# Minibinder mutations against DNA polymerase III subunit chi

The target is DNA polymerase III subunit chi from Alphaproteobacteria.

Target sequence: MSDVLFYHLQHQPLEKVLPGLLEKCLEREWRVVVQAGDADALKALDTLLWSYRADAFLPHALAGGEDDARQPILLSEAPDNPNAAAVRFLVHRAEPPDLAEYTRAVFLFDGNDPDALAQARGHWKLQKAAGHALTYWQQGDSGGWVKKA

Starting binder sequence: MSEEVRRAILAEKRRRDANPGGPDHDLKKGLNRIAYRIESRREADEALELISRLFPRHPELVGELRRILHEKQ

Predicted starting complex, target first:
């Protein structure tokens, strides 16, 4: 059983939200995989995570390198877990693997995109049926998060 | 420190010297790859000393690398 969180993005894009979530994971000493459904999106995220703030140093790598097992954050299209992550992020419509091995899984999806919203609802049903503990957060007008389920 | 780690640090310095106006995120990325190859506190201290000498205008990056290397231990 995993804690599976759904983050309904509305007023801020993924690029504004993801770095802070990853910072919090590393503060808890959690290892992370960020899975994206699109290779170009992964490359853009790689650059973003080195540059979102001039004084930030958020250690990460694209998966497939020599040192995957040592990286605290991996960016990947693949369903495997080469750095033994405790937390798996699913972004850009990534299809999740079996989530049972993770302490936490986090779906971030664009709530203004009807196809992304429909996909997220489908995954909610599947992950609930799989017996995971689910939480749904929706971005409020003030930039905060409101629990909807 | 291993010759592999030392060689990687020197290669990163050569890369930076070839493009001294280049973006800092490339340097952060290169130093991160080196940091995660380091396996001991002694190797970390040796590597940090060399990096500090080679990149004197980036003390904040050396500080972040020190934090990462000590937390891995």
């Amino acid at each position: 059983m995993s804690d599976v969180l759904f983050y309904h993005l509305q007023h801020q894009p993924l690029e504004k939200v993801l770095p802070g979530l990853l910072e919090k994971c590393l503060e808890r000493e959690w290892r992370v995989v960020v899975q994206a459904g699109d290779a170009d999106a992964l490359k853009a995220l790689d650059t973003l995570l080195w540059s979102y703030r001039a004084d930030a140093f958020l250690p990460h790598a694209l998966a497939g390198g020599e040192d995957d097992a040592r990286q605290p954050i991996l960016l990947s299209e693949a369903p495997d877990n080469p750095n033994a992550a405790a937390v798996r992020f699913l972004v850009h419509r990534a299809e999740p693997p079996d989530l049972a091995e993770y302490t936490r899984a986090v779906f971030l999806f664009d709530g203004n995109d009807p196809d992304a919203l429909a996909q997220a609802r489908g995954h909610w049903k599947l992950q609930k049926a799989a017996g995971h503990a689910l939480t749904y957060w929706q971005q409020g007008d003030s930039g905060g998060w409101v629990k909807k389920a | 420190m291993s010759e592999e780690v030392r060689r990687a640090i020197l290669a990163e310095k050569r890369r930076r010297d070839a493009n001294p106006g280049g973006p800092d995120h490339d340097l952060k990325k290169g130093l991160n790859r080196i940091a995660y190859r380091i396996e001991s506190r002694r190797e970390a201290d040796e590597a940090l000393e060399l990096i500090s000498r080679l990149f004197p205008r980036h003390p904040e990056l050396v500080g972040e690398l020190r934090r990462i290397l000590h937390e891995k231990q």

All structures here are computed rather than measured, so every effect on binding is a prediction.

## His25Trp and Lys28Tyr

Both mutations lie in helix 2 of the starting binder, the first template. His25 rests against target Trp50 and Ser51. Lys28 touches target Trp50 and Phe57 and hydrogen-bonds to the backbone of Trp50, Ala54 and Ala56.

Predicted binding is reduced, and no reliable complex emerges. Tyrosine probably cannot serve several backbone carbonyls as lysine's ammonium group does, although the bulky tryptophan may share the blame.

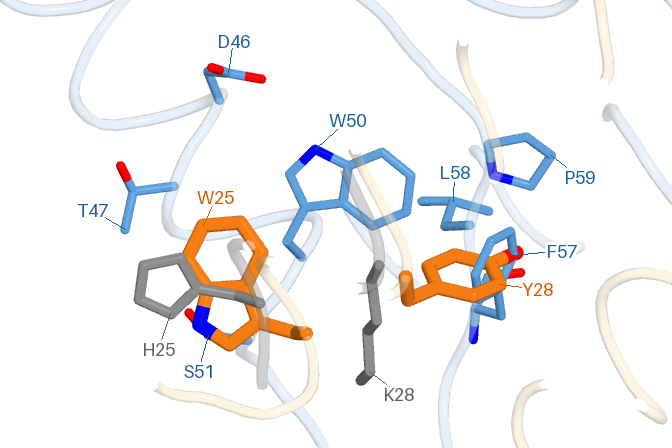
His25Trp and Lys28Tyr overlaid on the template's pose near target Trp50, Ser51 and Phe57, with old side chains gray, new ones orange and target residues blue. Throughout, dashed lines are the polar contacts of just the one model drawn; the text follows the consensus of the predictions, so the two can differ.

## Arg37Tyr

Arg37, in binder helix 2, forms a salt bridge with target Asp67. The tyrosine design is a poorer predicted binder, and its placement is uncertain. A neutral ring presumably cannot replace the attraction between opposite charges.

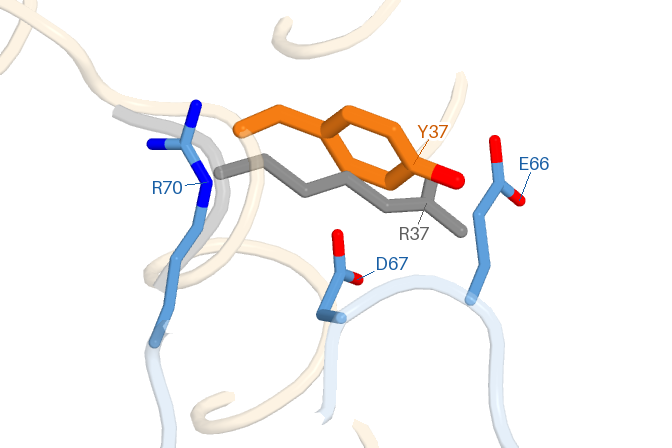
Arg37Tyr overlaid on the template's pose beside target Glu66, Asp67 and Arg70.

## Tyr36Val

Tyr36 of helix 2 lies against target Pro59, Arg70, Gln71 and Pro72, and makes a backbone hydrogen bond to Arg70. With valine, the modelled interaction gets stronger, and this design becomes the template.

Val36 keeps the hydrogen bond and touches target Asp67. The contacts alone do not explain the gain, but a compact nonpolar group may let the helix settle more comfortably.

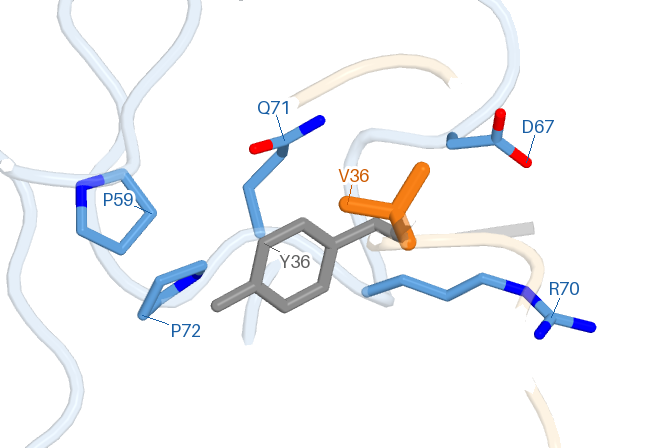
Tyr36Val among target Pro59, Asp67, Arg70, Gln71 and Pro72.

## Lys28Leu

In the new template, binder Lys28 hydrogen-bonds to the backbone of target Trp50, Arg53, Ala54 and Ala56, and leans on Trp50 and Phe57. Leucine is predicted to diminish binding sharply, leaving no dependable pose. Its side chain cannot donate hydrogen bonds, so these target carbonyls probably go without a partner.

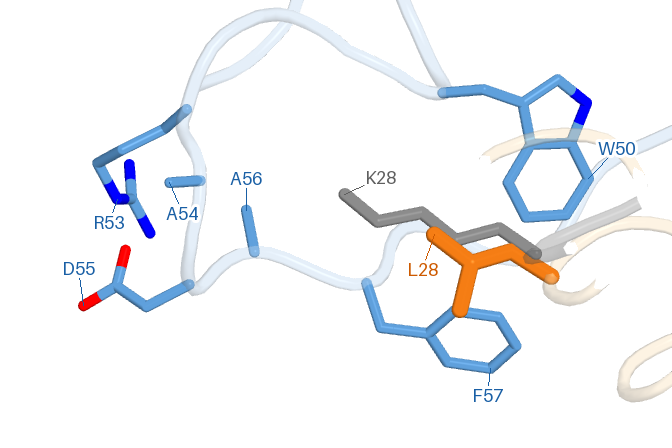
Lys28Leu beside target Trp50 and the loop from Arg53 to Phe57.

## Glu39Asp

Glu39, in the binder loop after helix 2, only grazes target Arg70. Shortening it to aspartate is predicted to be highly deleterious, and the complex is poorly defined. The carboxylate may no longer reach the arginine, but so slight a contact hardly explains so large a loss.

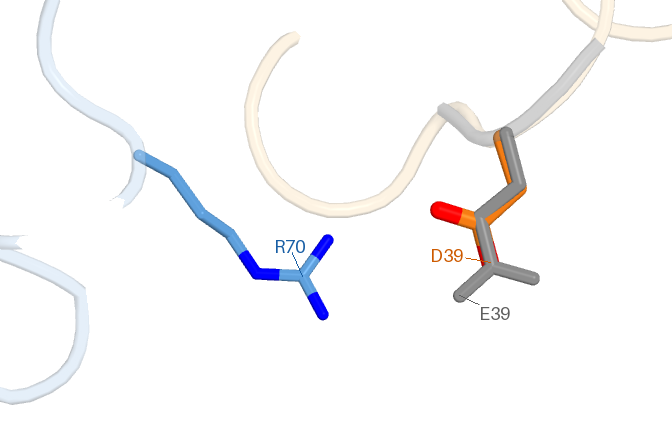
Glu39Asp superimposed on the template's pose near target Arg70.

## His25Tyr and Asn32Asp

On helix 2, His25 touches target Trp50. Binder Asn32 sits against target Trp50 and Pro59 and hydrogen-bonds to Gln71 and the His60 backbone.

The modelled interaction gets much weaker, with no trustworthy arrangement of the chains. Aspartate puts a charge where a neutral amide could both donate and accept hydrogen bonds. That is plausibly costly, though the tyrosine's effect cannot be separated.

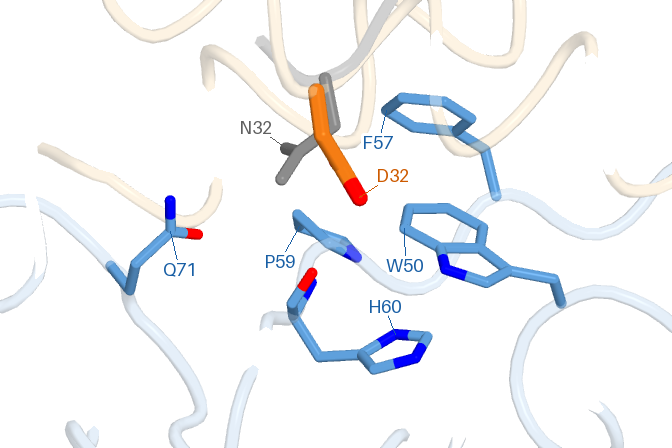
Asn32Asp overlaid on the template's pose among target Trp50, Pro59, His60 and Gln71.

## Leu31Tyr and Glu60Lys

Leu31 of helix 2 contacts target Phe57, while Glu60 of helix 4 lies against the similarly charged target Asp55. Predicted binding is essentially unchanged, and the template stays.

Tyr31 still meets Phe57, and Lys60 finds no lasting partner. Target Arg70 gains a salt bridge with binder Glu4 and contact with binder Val36. Any relief of charge repulsion appears small or offset by other changes.

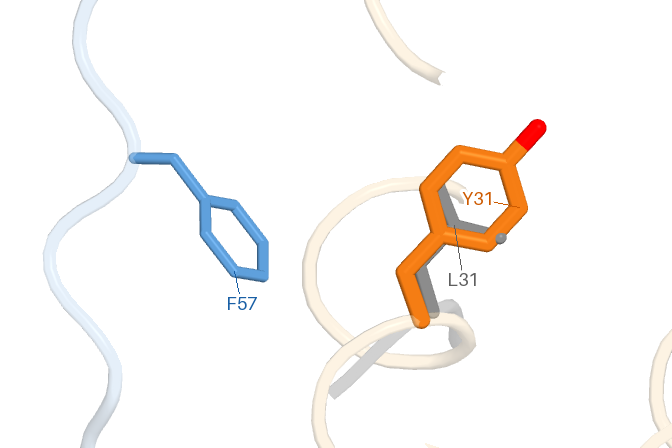
Leu31Tyr beside target Phe57.

## Val36Gln

Binder Val36 touches target Asp67 and makes a backbone hydrogen bond to Arg70. Glutamine gives a far poorer predicted binder that cannot be placed reliably. Since valine also outranks tyrosine, this spot seems to suit a compact nonpolar side chain better than a longer one with a polar end.

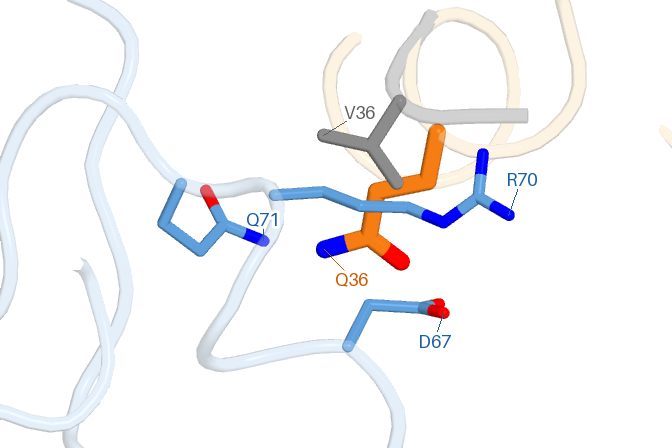
Val36Gln superimposed on the template's pose near target Asp67, Arg70 and Gln71.

## Lys28Ile and Glu39Gly

Binder Lys28 bonds to the target backbone at Trp50 and the following loop, and binder Glu39 brushes target Arg70. Predicted binding is greatly reduced, with no settled pose. Isoleucine likely leaves the carbonyls unpaired, and glycine may also loosen the binder's loop.

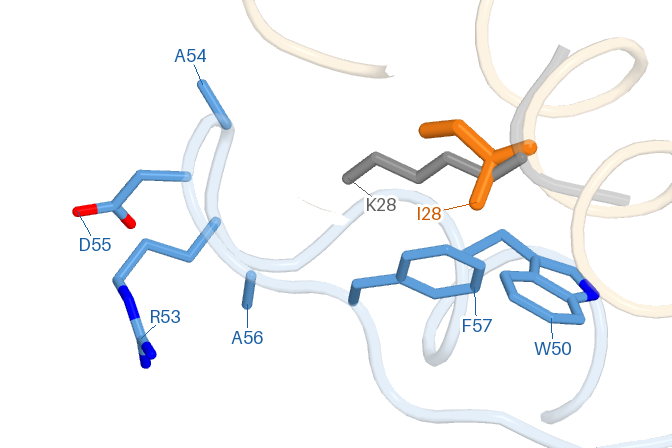
Lys28Ile beside target Trp50, Arg53, Ala54 and Ala56.

## Lys28Ile and Glu60His

Here the same replacement of the backbone-bonding Lys28 accompanies a mutation of Glu60, the helix 4 neighbor of target Asp55. The pair is predicted to be strongly deleterious, and the binding geometry is uncertain. The common thread appears to be loss of lysine's hydrogen bonds without replacement, though neither design isolates the isoleucine.

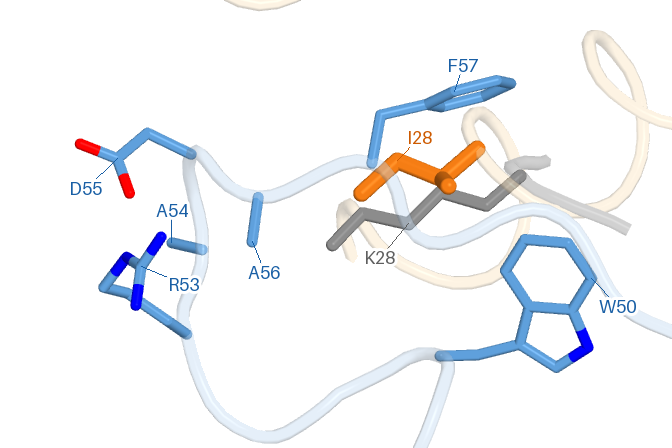
Lys28Ile facing target Trp50 and residues Arg53 to Phe57.

## Lys29Trp and Val36Ser

In helix 2, Lys29 forms a salt bridge with target Asp46 and lies on Trp50, while binder Val36 meets target Asp67 and Arg70. The modelled interaction gets far weaker, and no convincing complex forms. Tryptophan removes a charge pair and serine offers little nonpolar surface, so either could be responsible.

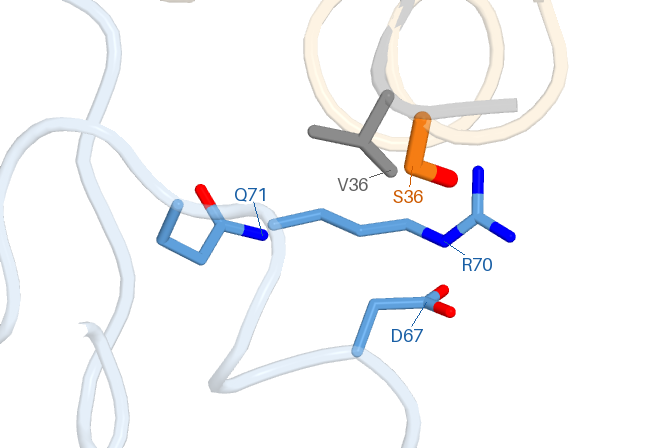
Val36Ser overlaid on the template's pose near target Asp67, Arg70 and Gln71.

## His25Glu and Ile68Tyr

His25 of helix 2 contacts target Trp50, and Ile68 of helix 4 rests on target Phe57 and Pro59. Together the mutations are predicted to boost binding greatly, and both enter the template.

Glu25 touches target Trp50 and Ser51, while Tyr68 keeps isoleucine's partners. Target Phe57 gains contact with binder Asn32 and loses it with Lys28, and binder Lys29 loses its salt bridge to target Asp46. An aromatic ring may cover the phenylalanine and proline better, and glutamate may favor the helix, but neither can be credited alone.

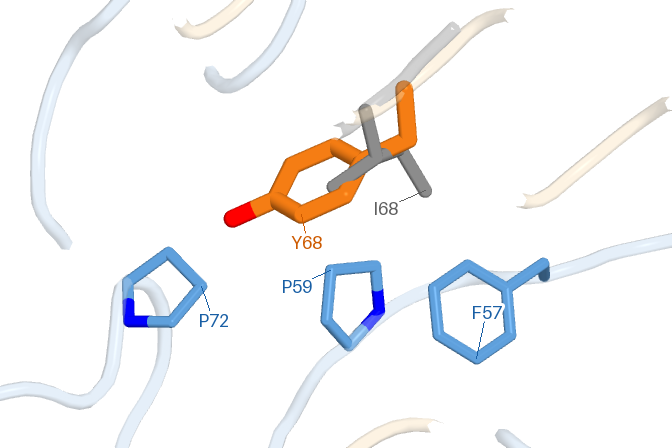
Ile68Tyr with target Phe57, Pro59 and Pro72.

## Lys28Asn and Asn32Ile

Binder Lys28 still bonds to the target backbone from Trp50 to Ala56. Binder Asn32 bonds to target His60 and Gln71 amid Trp50, Phe57 and Pro59.

This design is a much poorer predicted binder, without a dependable pose. Asparagine is probably too short to stand in for lysine, and isoleucine has no polar group, so both sets of hydrogen bonds may be lost.

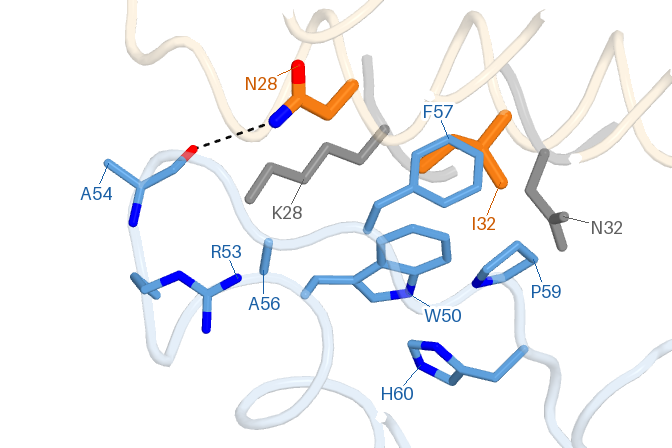
Lys28Asn and Asn32Ile near target Trp50, Ala54, Phe57, Pro59 and His60.

## Lys28Leu and Glu64Arg

Binder Lys28 supplies hydrogen bonds to the backbone of target Trp50, Arg53, Ala54 and Ala56. Glu64, on helix 4, only skims target Asp55 and Phe57. Predicted binding is greatly improved, and this design becomes the template.

Arg64 now bonds to the backbone of target Trp50, Ala54 and Ala56 and lies along the loop from Ala54 to Phe57. Leu28 nestles against target Trp50 and Phe57. Binder Glu25 gains a hydrogen bond to target Thr47, though it nears the negative Asp46. Binder Asn32 and Leu61 leave target Phe57, and binder Val36 leaves target Asp67.

Lys28Leu alone is predicted to be highly deleterious in an earlier template. The likely difference is that arginine takes over the carbonyls from another helix, freeing position 28 for hydrophobic packing.

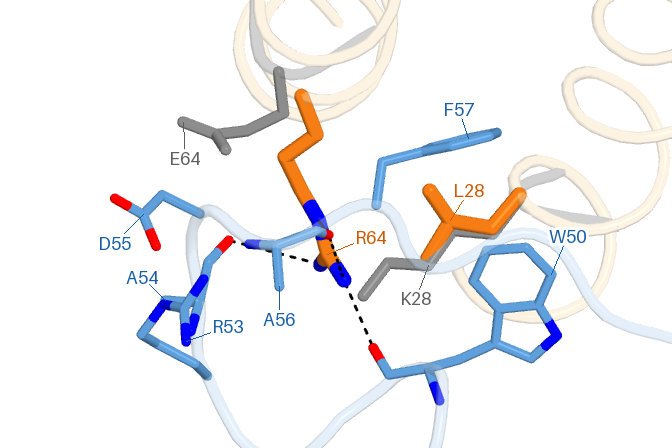
Lys28Leu and Glu64Arg near target Trp50 and Arg53 to Phe57, with the old binder overlaid on the new pose.

## Asn32Asp and Leu65Phe

Binder Asn32 touches target Trp50 and Pro59 and bonds to His60 and Gln71, while Leu65 of helix 4 contacts target Phe57. The modelled interaction gets weaker.

Both new residues keep those partners, but binder Ala35 and Arg64 lose contact with target Phe57, and binder Arg37 with target Arg70. A partly buried charge or the larger ring may disturb the fit.

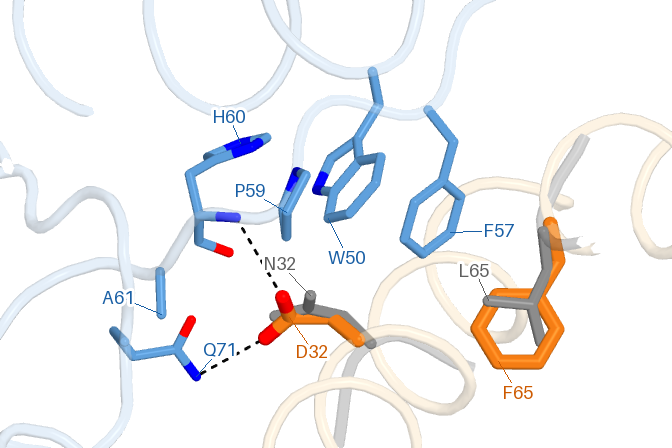
Asn32Asp and Leu65Phe among target Trp50, Phe57, Pro59, His60 and Gln71.

## Asn32Asp and Arg64Asn

This design alters binder Asn32, the partner of target His60 and Gln71, and binder Arg64, which bonds to the backbone of target Trp50, Ala54 and Ala56. It is predicted to diminish binding severely, and no reliable pose remains. The loss exceeds that of the previous Asn32Asp design, suggesting that asparagine cannot reach the carbonyls that arginine serves.

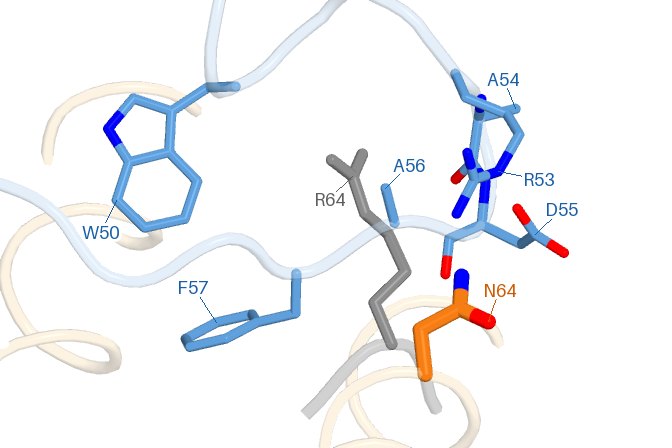
Arg64Asn overlaid on the template's pose near target Trp50, Ala54, Ala56 and Phe57.

## Glu4Leu and Arg67Asn

Glu4 of helix 1 forms a salt bridge with target Arg70. Arg67 of helix 4 forms another with target Asp55 and also bonds to its backbone. The mutations are predicted to be roughly neutral and are not carried forward.

Leu4 and Asn67 make only glancing contact with those partners, and binder Ala35 leaves target Phe57. These salt bridges may be exposed to water, where charge pairs often contribute little.

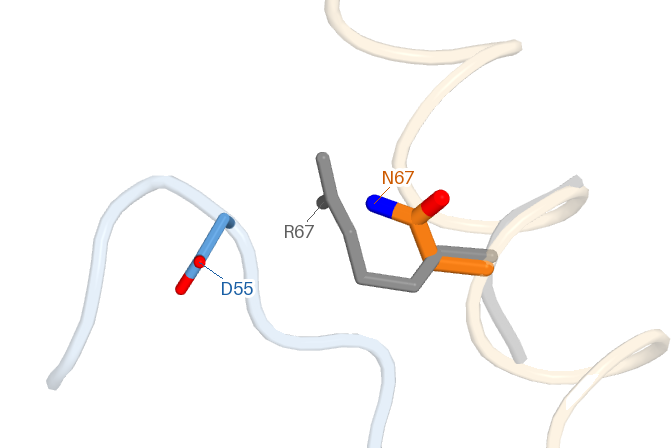
Arg67Asn beside target Asp55.

## Arg57Glu

Arg57 sits in a binder loop and has no persistent contact with the target. Predicted binding is about the same after the charge reversal, so the template is retained. Glu57 also finds no partner, which probably explains the tolerance, although binder Ala35 loses contact with target Phe57.

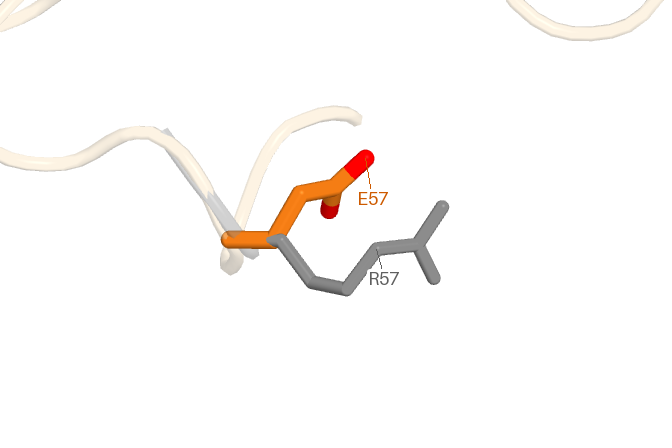
Arg57Glu, with no target residue near enough to be drawn.

## The final template

The best design carries His25Glu, Lys28Leu, Tyr36Val, Glu64Arg and Ile68Tyr. It is a far better predicted binder than the start, and its modelled interface is well defined.

Final binder sequence: MSEEVRRAILAEKRRRDANPGGPDEDLLKGLNRIAVRIESRREADEALELISRLFPRHPELVGRLRRYLHEKQ

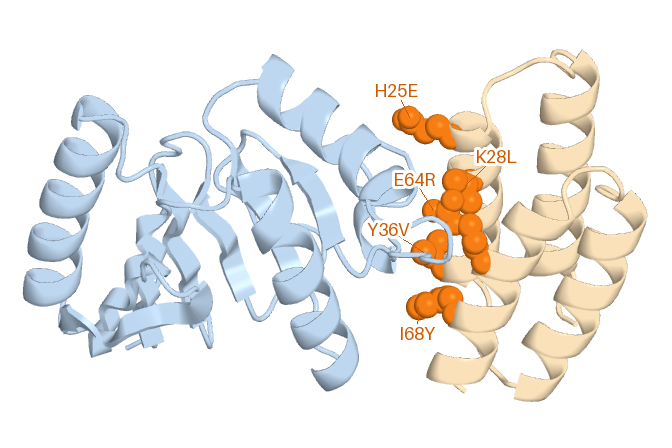
The final complex, with the target pale blue, the binder pale orange and side chains that differ from the start as orange spheres.

## What this target wants from a binder

The predictions favor a long, positively charged hydrogen-bond donor at the backbone carbonyls of target Trp50, Ala54 and Ala56. Binder Lys28 can fill that role, but Arg64 paired with Leu28 ranks much higher. Nearby, they favor the neutral amide of binder Asn32 against target His60 and Gln71, although it is only ever replaced alongside another residue.

Around these bonds, the best model covers target Trp50, Phe57 and Pro59 with aliphatic and aromatic side chains from helices 2 and 4: Leu28, Leu31, Ala35, Leu65 and Tyr68. The last is favored together with Glu25, which reaches target Thr47. Near target Asp67 and Arg70, the preferred binder residues are a compact Val36, a positive Arg37, and glutamate over aspartate at 39. Binder Lys29 pairs with target Asp46 in the final model, while the charges at binder positions 4, 57, 60 and 67 appear to matter little.

The predictions argue against a large or long polar side chain at 36, against aspartate or isoleucine at 32 and, most consistently, against removing the donor to the target's loop backbone without supplying another.